Editing a minibinder against an IS200-like transposase

Target, Transposase IS200 like protein from the FCB group: MPASFCHIAVHIIFSTKNRKTWLKKPLAEEMYAYLYGIIINLKGIPISIGGIEDHIHILCLAPKELSMVDFMVKLKANSSKWFREKTKLDFHWQDGYAAFSVSKSNIDDVKDYIEHQADHHHNITVEEEFNALLKKHWDPNKLREKQSV

Starting binder: MTLEEYLDRLLREPGLTPEQRRPLRRLKAAVEYAAGRDLSDEEWEEIQEAMREVISLPVFERR

Predicted structure:
Amino acid sequence: MPASFCHIAVHIIFSTKNRKTWLKKPLAEEMYAYLYGIIINLKGIPISIGGIEDHIHILCLAPKELSMVDFMVKLKANSSKWFREKTKLDFHWQDGYAAFSVSKSNIDDVKDYIEHQADHHHNITVEEEFNALLKKHWDPNKLREKQSV
Amino acid sequence: MTLEEYLDRLLREPGLTPEQRRPLRRLKAAVEYAAGRDLSDEEWEEIQEAMREVISLPVFERR
């Protein structure tokens, strides 16, 4: 069969349940590495994963064989199960996620953004960040600014 | 964590054979080459082939 060519870059954001600060070093980096492994196993191409103690940013090429729903369910379920088994803590992700398409010309900018998350959050909350990203990616005529991830 | 940093982390695993390390090095080189560039269809296919080889490595069987 002919190969399908698919280049769909997405910027994904999701938070710990109730924004609990579970993701401290070095545990955060172990979670990032685990997420890398899940995305690769699902046949996506991860580019950058980062965040601070209460949320995750992922830049990846989405798996071409999964819906976004199936991809996110597997990603969040497998990583939360791993974290609970590793730590014996009652870890959960918050329900929901944000996903924004990323043009080829913006990939490097989003990669840098994700790699500097600690610097970003010296000055803004994750809710402020989400609202700014929502504005940037959607027509804001009827923007709902209170939504959080 | 960038993909490059993740691949370096995997390459530090002490139990990998040279045959297992080669796909990781191939993918890392391809990703570094691709940074900031427009890839041809052939270059894109090469990255996907390297990624498929990486998926089969034992390190992912334990995740």
């Amino acid at each position: 069969m002919p190969a399908s060519f698919c280049h769909i870059a997405v910027h994904i954001i999701f938070s710990t349940k109730n924004r609990k600060t579970w993701l401290k070093k070095p545990l955060a980096e172990e979670m990032y590495a685990y997420l890398y492994g899940i995305i690769i196993n699902l046949k996506g191409i991860p580019i950058s994963i980062g965040g601070i103690e209460d949320h995750i940013h992922i830049l990846c090429l989405a798996p071409k064989e999964l819906s976004m729903v199936d991809f996110m369910v597997k990603l969040k379920a497998n990583s939360s199960k791993w974290f609970r088994e590793k730590t014996k803590l009652d870890f959960h992700w918050q329900d929901g996620y944000a996903a924004f398409s990323v043009s080829k010309s913006n990939i490097d900018d989003v990669k840098d953004y994700i790699e500097h998350q600690a610097d970003h959050h010296h000055n803004i909350t994750v809710e402020e960040e989400f609202n700014a990203l929502l504005k940037k990616h959607w027509d804001p005529n009827k923007l709902r600014e209170k939504q959080s991830v | 964590m960038t993909l490059e940093e993740y691949l370096d982390r995997l390459l530090r695993e002490p139990g990998l054979t040279p045959e297992q390390r080669r796909p990781l090095r191939r993918l890392k080189a391809a990703v570094e080459y691709a940074a900031g560039r427009d890839l041809s269809d052939e270059e894109w296919e090469e990255i996907q082939e390297a990624m498929r080889e990486v998926i089969s490595l034992p390190v992912f069987e334990r995740r």

Nothing here was measured in a binding experiment; every structure and every outcome is a computed prediction.

1. The first mutant was E5A, in the binder's first helix, where the glutamate sat close to the like charge of target E115. The edit was predicted to be harmless but no improvement, and the parent sequence stayed as it was. The alanine made no steady contact with the target, so the repulsion it removed had probably cost little.

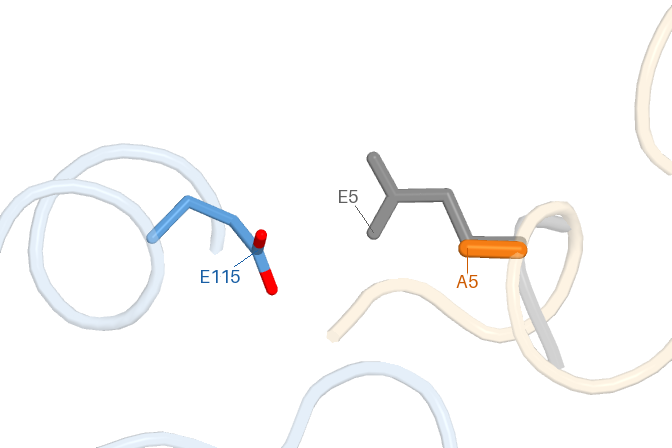
E5A beside target E115, with the old side chain in gray, the new one in orange and the target in blue. The close-ups each come from a single predicted structure, whose polar contacts are dashed; the text counts only contacts that most of the models share.

2. L3M/R9F changed two residues of the same helix. L3 had packed against target Y36 and hydrogen-bonded through its backbone to Y36 and the backbone of I47, while R9 lay against target A33. The pair came out behind in the prediction and was dropped. The binder could no longer be placed reliably, which left no contacts to interpret and no way to divide the blame.

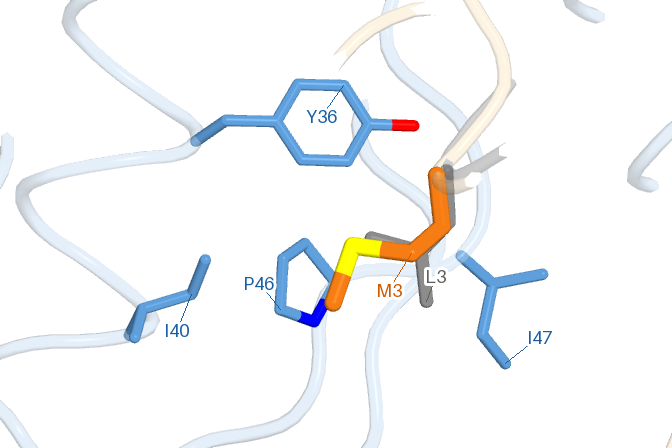
The L3M edit with target Y36, I40, P46 and I47.

3. Y6R/R9K replaced a tyrosine that rested on A33, Y36 and I40, along one face of a target helix, and the arginine that shared A33. This was computed to be strongly unfavorable, and no dependable binding mode emerged. I suspect the exchange of an aromatic ring for a charge on a largely hydrophobic surface, although Y6R was never tested alone.

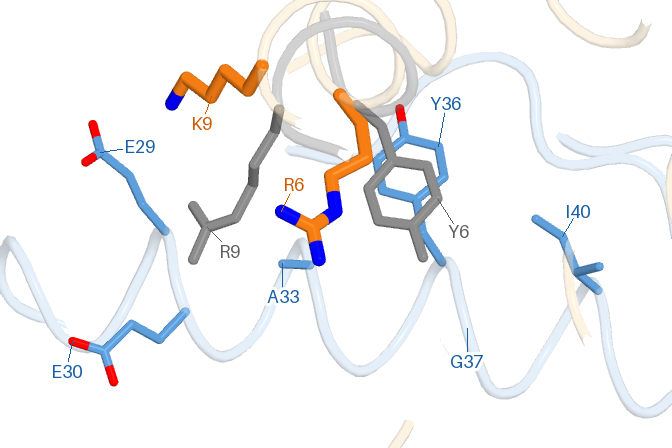
Y6R and R9K with target E29, E30, A33, Y36, G37 and I40.

4. F60L altered the binder's C-terminal loop, where the phenylalanine covered target G37 and I40. The mutant came out level with the parent sequence and was not kept. Leucine retained I40 and gave up G37, which suggested that a smaller hydrophobic side chain could do much the same job.

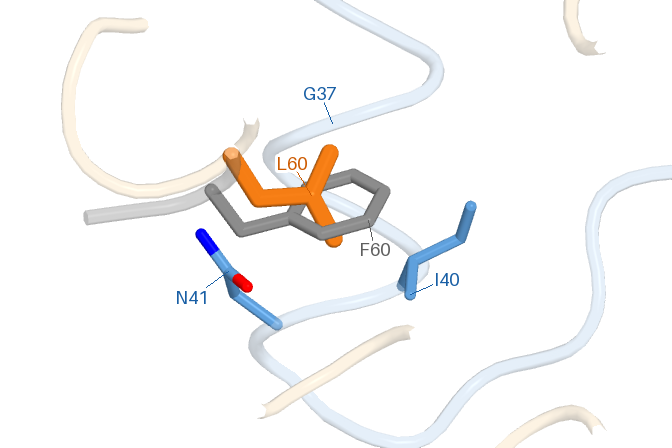
F60L with target G37, I40 and N41.

5. M1L edited the binder's first residue. The methionine had nestled against target E29, Y32, A33 and Y36, with its backbone hydrogen-bonded to Y36, E115 and the backbone of I49. The edit was expected to hurt, and methionine stayed. The mutant's position on the target was uncertain; perhaps branched leucine fitted this site less easily than the longer, more flexible methionine.

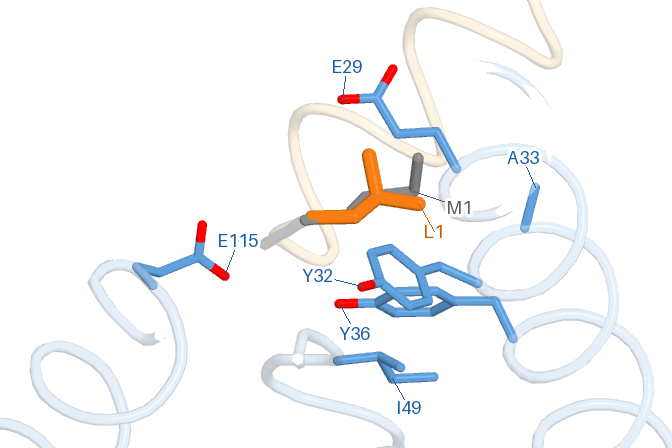
M1L with target E29, Y32, A33, Y36, I49 and E115.

6. I55S, in the binder's third helix, replaced an isoleucine that leaned on target I40 and K43. It came out ahead in the prediction and became the parent sequence. Serine still touched I40 and now hydrogen-bonded to K43. A small polar residue plausibly suited this spot, where the target's hydrophobic surface gave way to a charged loop residue.

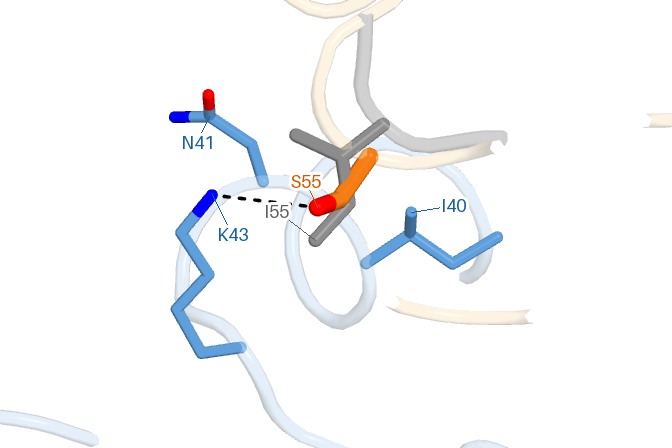
I55S with target I40, N41 and K43.

7. M51N lay one turn earlier in that helix, at a methionine packed against target I40 and I45. The mutant was inferior by the score and was set aside. Asparagine kept I45 and found a hydrogen bond to the backbone of target G44, but lost I40. Elsewhere, target E115 gained a hydrogen bond to the backbone of binder M1 and came close to binder E5. The new polar contacts apparently did not repay the loss of a nonpolar bridge between two isoleucines.

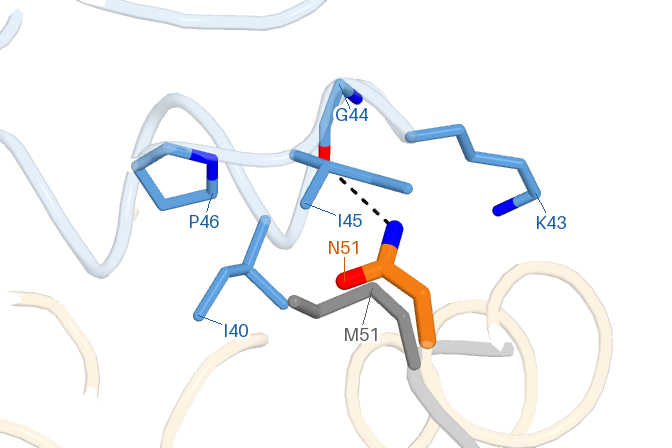
M51N with target I40, K43, G44, I45 and P46.

8. S55K replaced the recently introduced serine, which touched target I40 and hydrogen-bonded to K43. It was predicted to be very harmful, so serine remained. The binder adopted a different pose, in which the lysine had no lasting partner. A long, positive side chain next to target K43 may have been both crowded and repelled in the original arrangement.

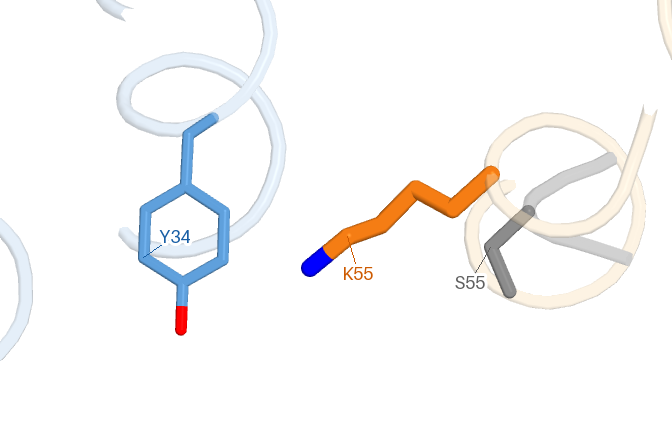
S55K with target Y34, the parent binder superposed on the mutant's pose.

9. L3E/D41W combined an edit at the leucine lying against target Y36, and backbone-bonded to Y36 and I47, with one at a third-helix aspartate that had no steady contact. The mutant came out far behind in the prediction, with no trustworthy placement on the target. A carboxylate in the leucine's nonpolar surroundings was a plausible cause, but the bulky tryptophan could also have contributed.

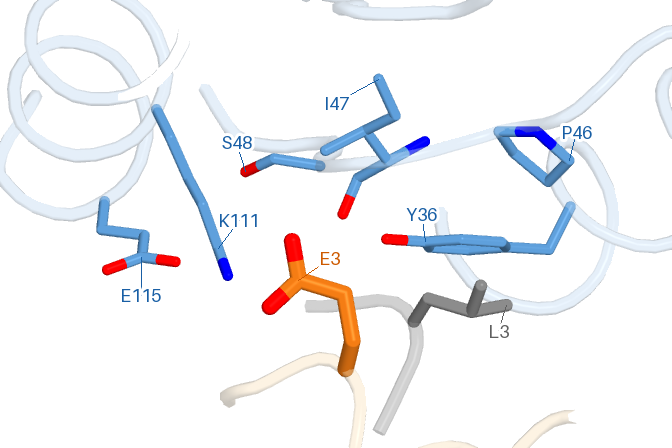
L3E with target Y36, P46, I47, S48, K111 and E115, the mutant superposed on the parent's pose.

10. M1L came up again, now on the parent sequence carrying S55, where methionine still contacted target E29, Y32, A33 and Y36. It was again computed to be unfavorable, but this time the contacts could be read. Leucine kept Y32, A33 and Y36 and made backbone hydrogen bonds to Y36, I49 and E115, yet it no longer reached E29. With the backbone still anchored, the difference seemed to lie in the reach and shape of the side chain.

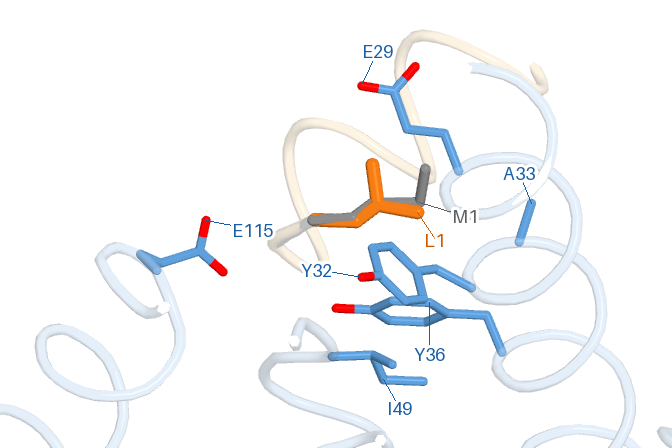
M1L in the S55 background, with target E29, Y32, A33, Y36, I49 and E115.

11. R62T changed an arginine in the binder's C-terminal loop that had no consistent contact with the target. The edit was computed to be neutral and was not carried forward. Threonine found no partner either, so there was presumably little to gain or lose.

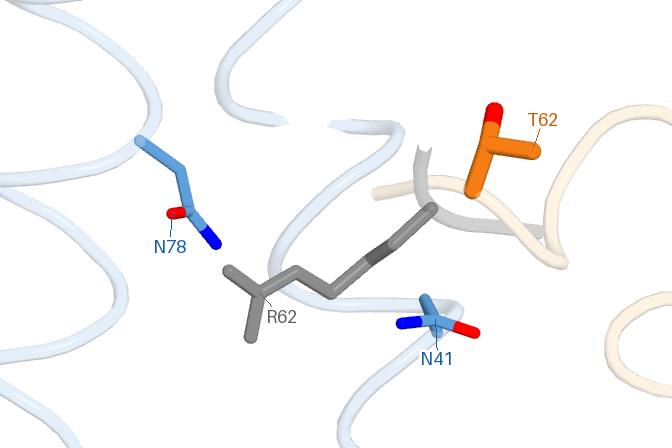
R62T with target N41 and N78.

12. D38V sat in the loop leading into the binder's third helix, where the aspartate had made no stable contact. It was predicted to be helpful and joined I55S in the parent sequence. Valine packed against target S105, and nearby binder D41 formed a salt bridge with target K104. Target E115 also regained its hydrogen bond to the backbone of binder M1, along with its proximity to binder E5. The valine may have helped seat this end of the helix, giving a benefit beyond its own contact.

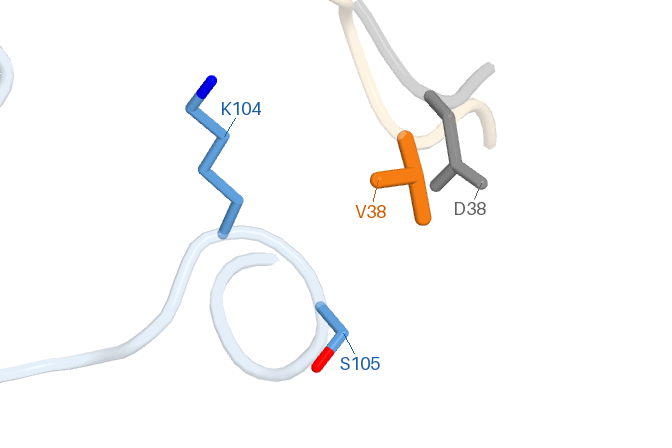
D38V with target K104 and S105.

13. L24I/R62L paired an edit in the binder's second helix, where L24 did not engage the target, with one at R62, which by now just grazed target N41. The mutant was superior by the score, and both edits were carried forward. L62 settled against N41, and the backbone of binder F60 gained a hydrogen bond to the same residue, while I24 stayed out of the interface. The contacts pointed to R62L, with leucine offering packing that threonine had not, but an effect of L24I within the binder's fold could not be excluded.

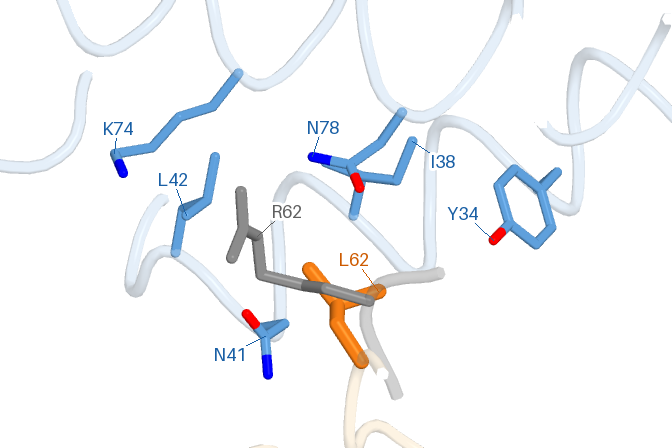
The R62L edit with target Y34, I38, N41, L42, K74 and N78.

14. L3Y replaced a leucine that now packed against both target Y36 and I47 and hydrogen-bonded to each through its backbone. The edit was expected to hurt badly and was rejected. Tyrosine kept all of those contacts and added target I40 and P46. Farther away, however, binder V38 left target S105, the salt bridge from binder D41 to K104 broke, and binder W44 lost its hydrogen bond to target H7. The larger ring probably acted as a wedge, gaining local contact while shifting the third helix.

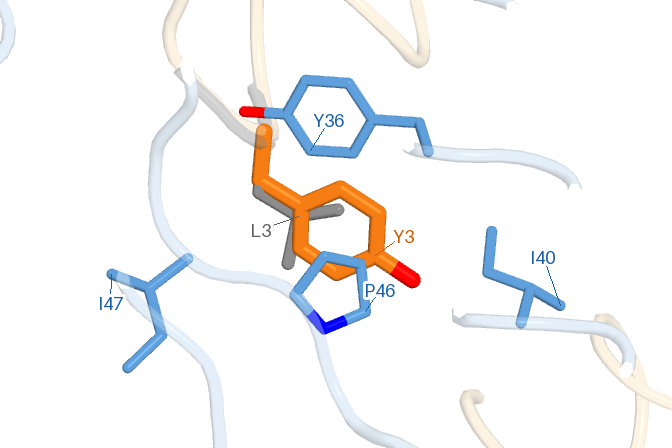
L3Y with target Y36, I40, P46 and I47.

15. P58V removed a proline in the binder's C-terminal loop that had no regular contact with the target. The result was far inferior by the score, and proline stayed. Valine touched target G37 and bonded through its backbone to N41, while binder S55, F60 and L62 gained contacts with target I40, Y34 and L42, respectively. Against that, binder L3 lost its packing on I47, and binder V38 and D41 lost S105 and K104. Proline may have held the loop in a shape that let the rest of the interface seat properly.

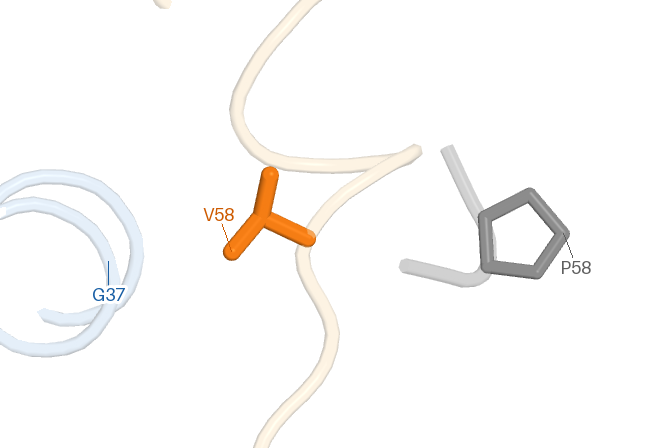
P58V with target G37, the parent binder superposed on the mutant's pose.

16. L3Y/V59L changed the leucine on target Y36 and I47 together with a loop valine that had no steady target partner. The pair was computed to be strongly unfavorable and was discarded. Y3 again added target I40 and P46, and L59 engaged nothing. The contacts of binder V38 and D41 with target S105 and K104 disappeared once more, as did the packing of binder W44 on K104. Since L3Y alone had behaved so similarly, the tyrosine was the likely cause, and V59L offered no evident rescue.

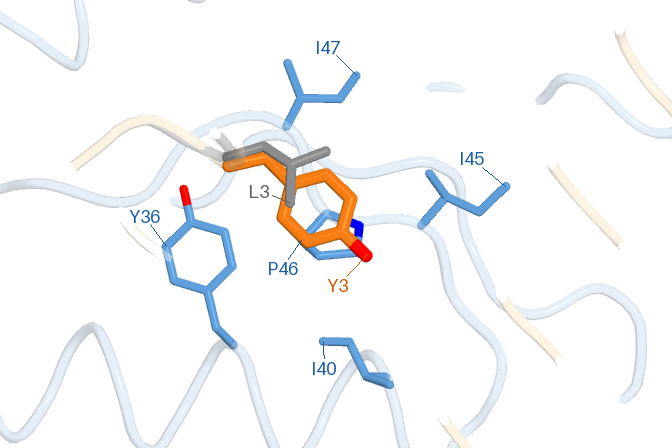
The L3Y edit of L3Y/V59L with target Y36, I40, I45, P46 and I47.

The best design was mutant 13, which carried L24I/D38V/I55S/R62L. It came out far ahead of the starting binder in the prediction, and its interface was modelled with confidence.

Final binder: MTLEEYLDRLLREPGLTPEQRRPIRRLKAAVEYAAGRVLSDEEWEEIQEAMREVSSLPVFELR

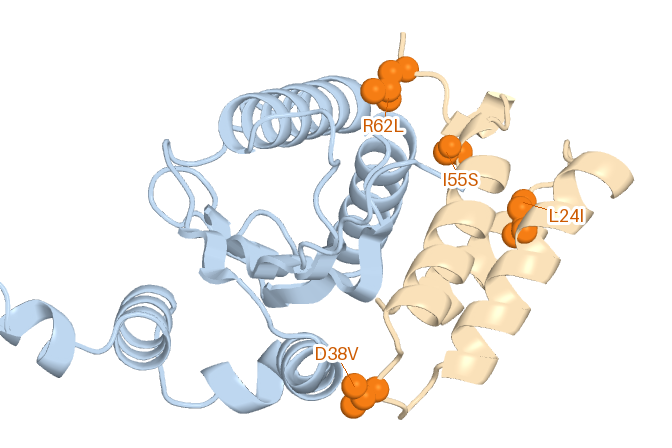
The whole final complex, with the target in pale blue, the binder in pale orange and the side chains that differ from the start as orange spheres.

The predictions favored a binder that covered the target's helical face at Y32, A33, Y36 and I40 with nonpolar side chains, while its N-terminal backbone paired with the target strand at I47 and I49. Methionine was preferred to leucine at binder position 1, and leucine was much preferred to tyrosine at position 3. Y6 looked worth keeping, though that evidence came from a double mutant. Around target I40, methionine did better than asparagine at binder position 51, and either phenylalanine or leucine served at 60. Binder W44, lying against target H7, I47, L61, K104 and I107, and the salt bridge from binder E4 to K111 also appeared to support the interface, but neither was edited.

The predicted gains came at the edges. Position 55 favored a small polar serine, although its hydrogen bond to target K43 did not persist in the final model. Position 38 favored valine against target S105, accompanied by the salt bridge from binder D41 to K104, and position 62 probably favored leucine against target N41. The predictions argued against lysine at 55, against replacing P58 with valine and, less certainly, against charges at 3 and 6. They also warned against judging an edit by its immediate neighbors: L3Y and P58V both added local contacts, lost those near target K104 and S105, and fell far behind.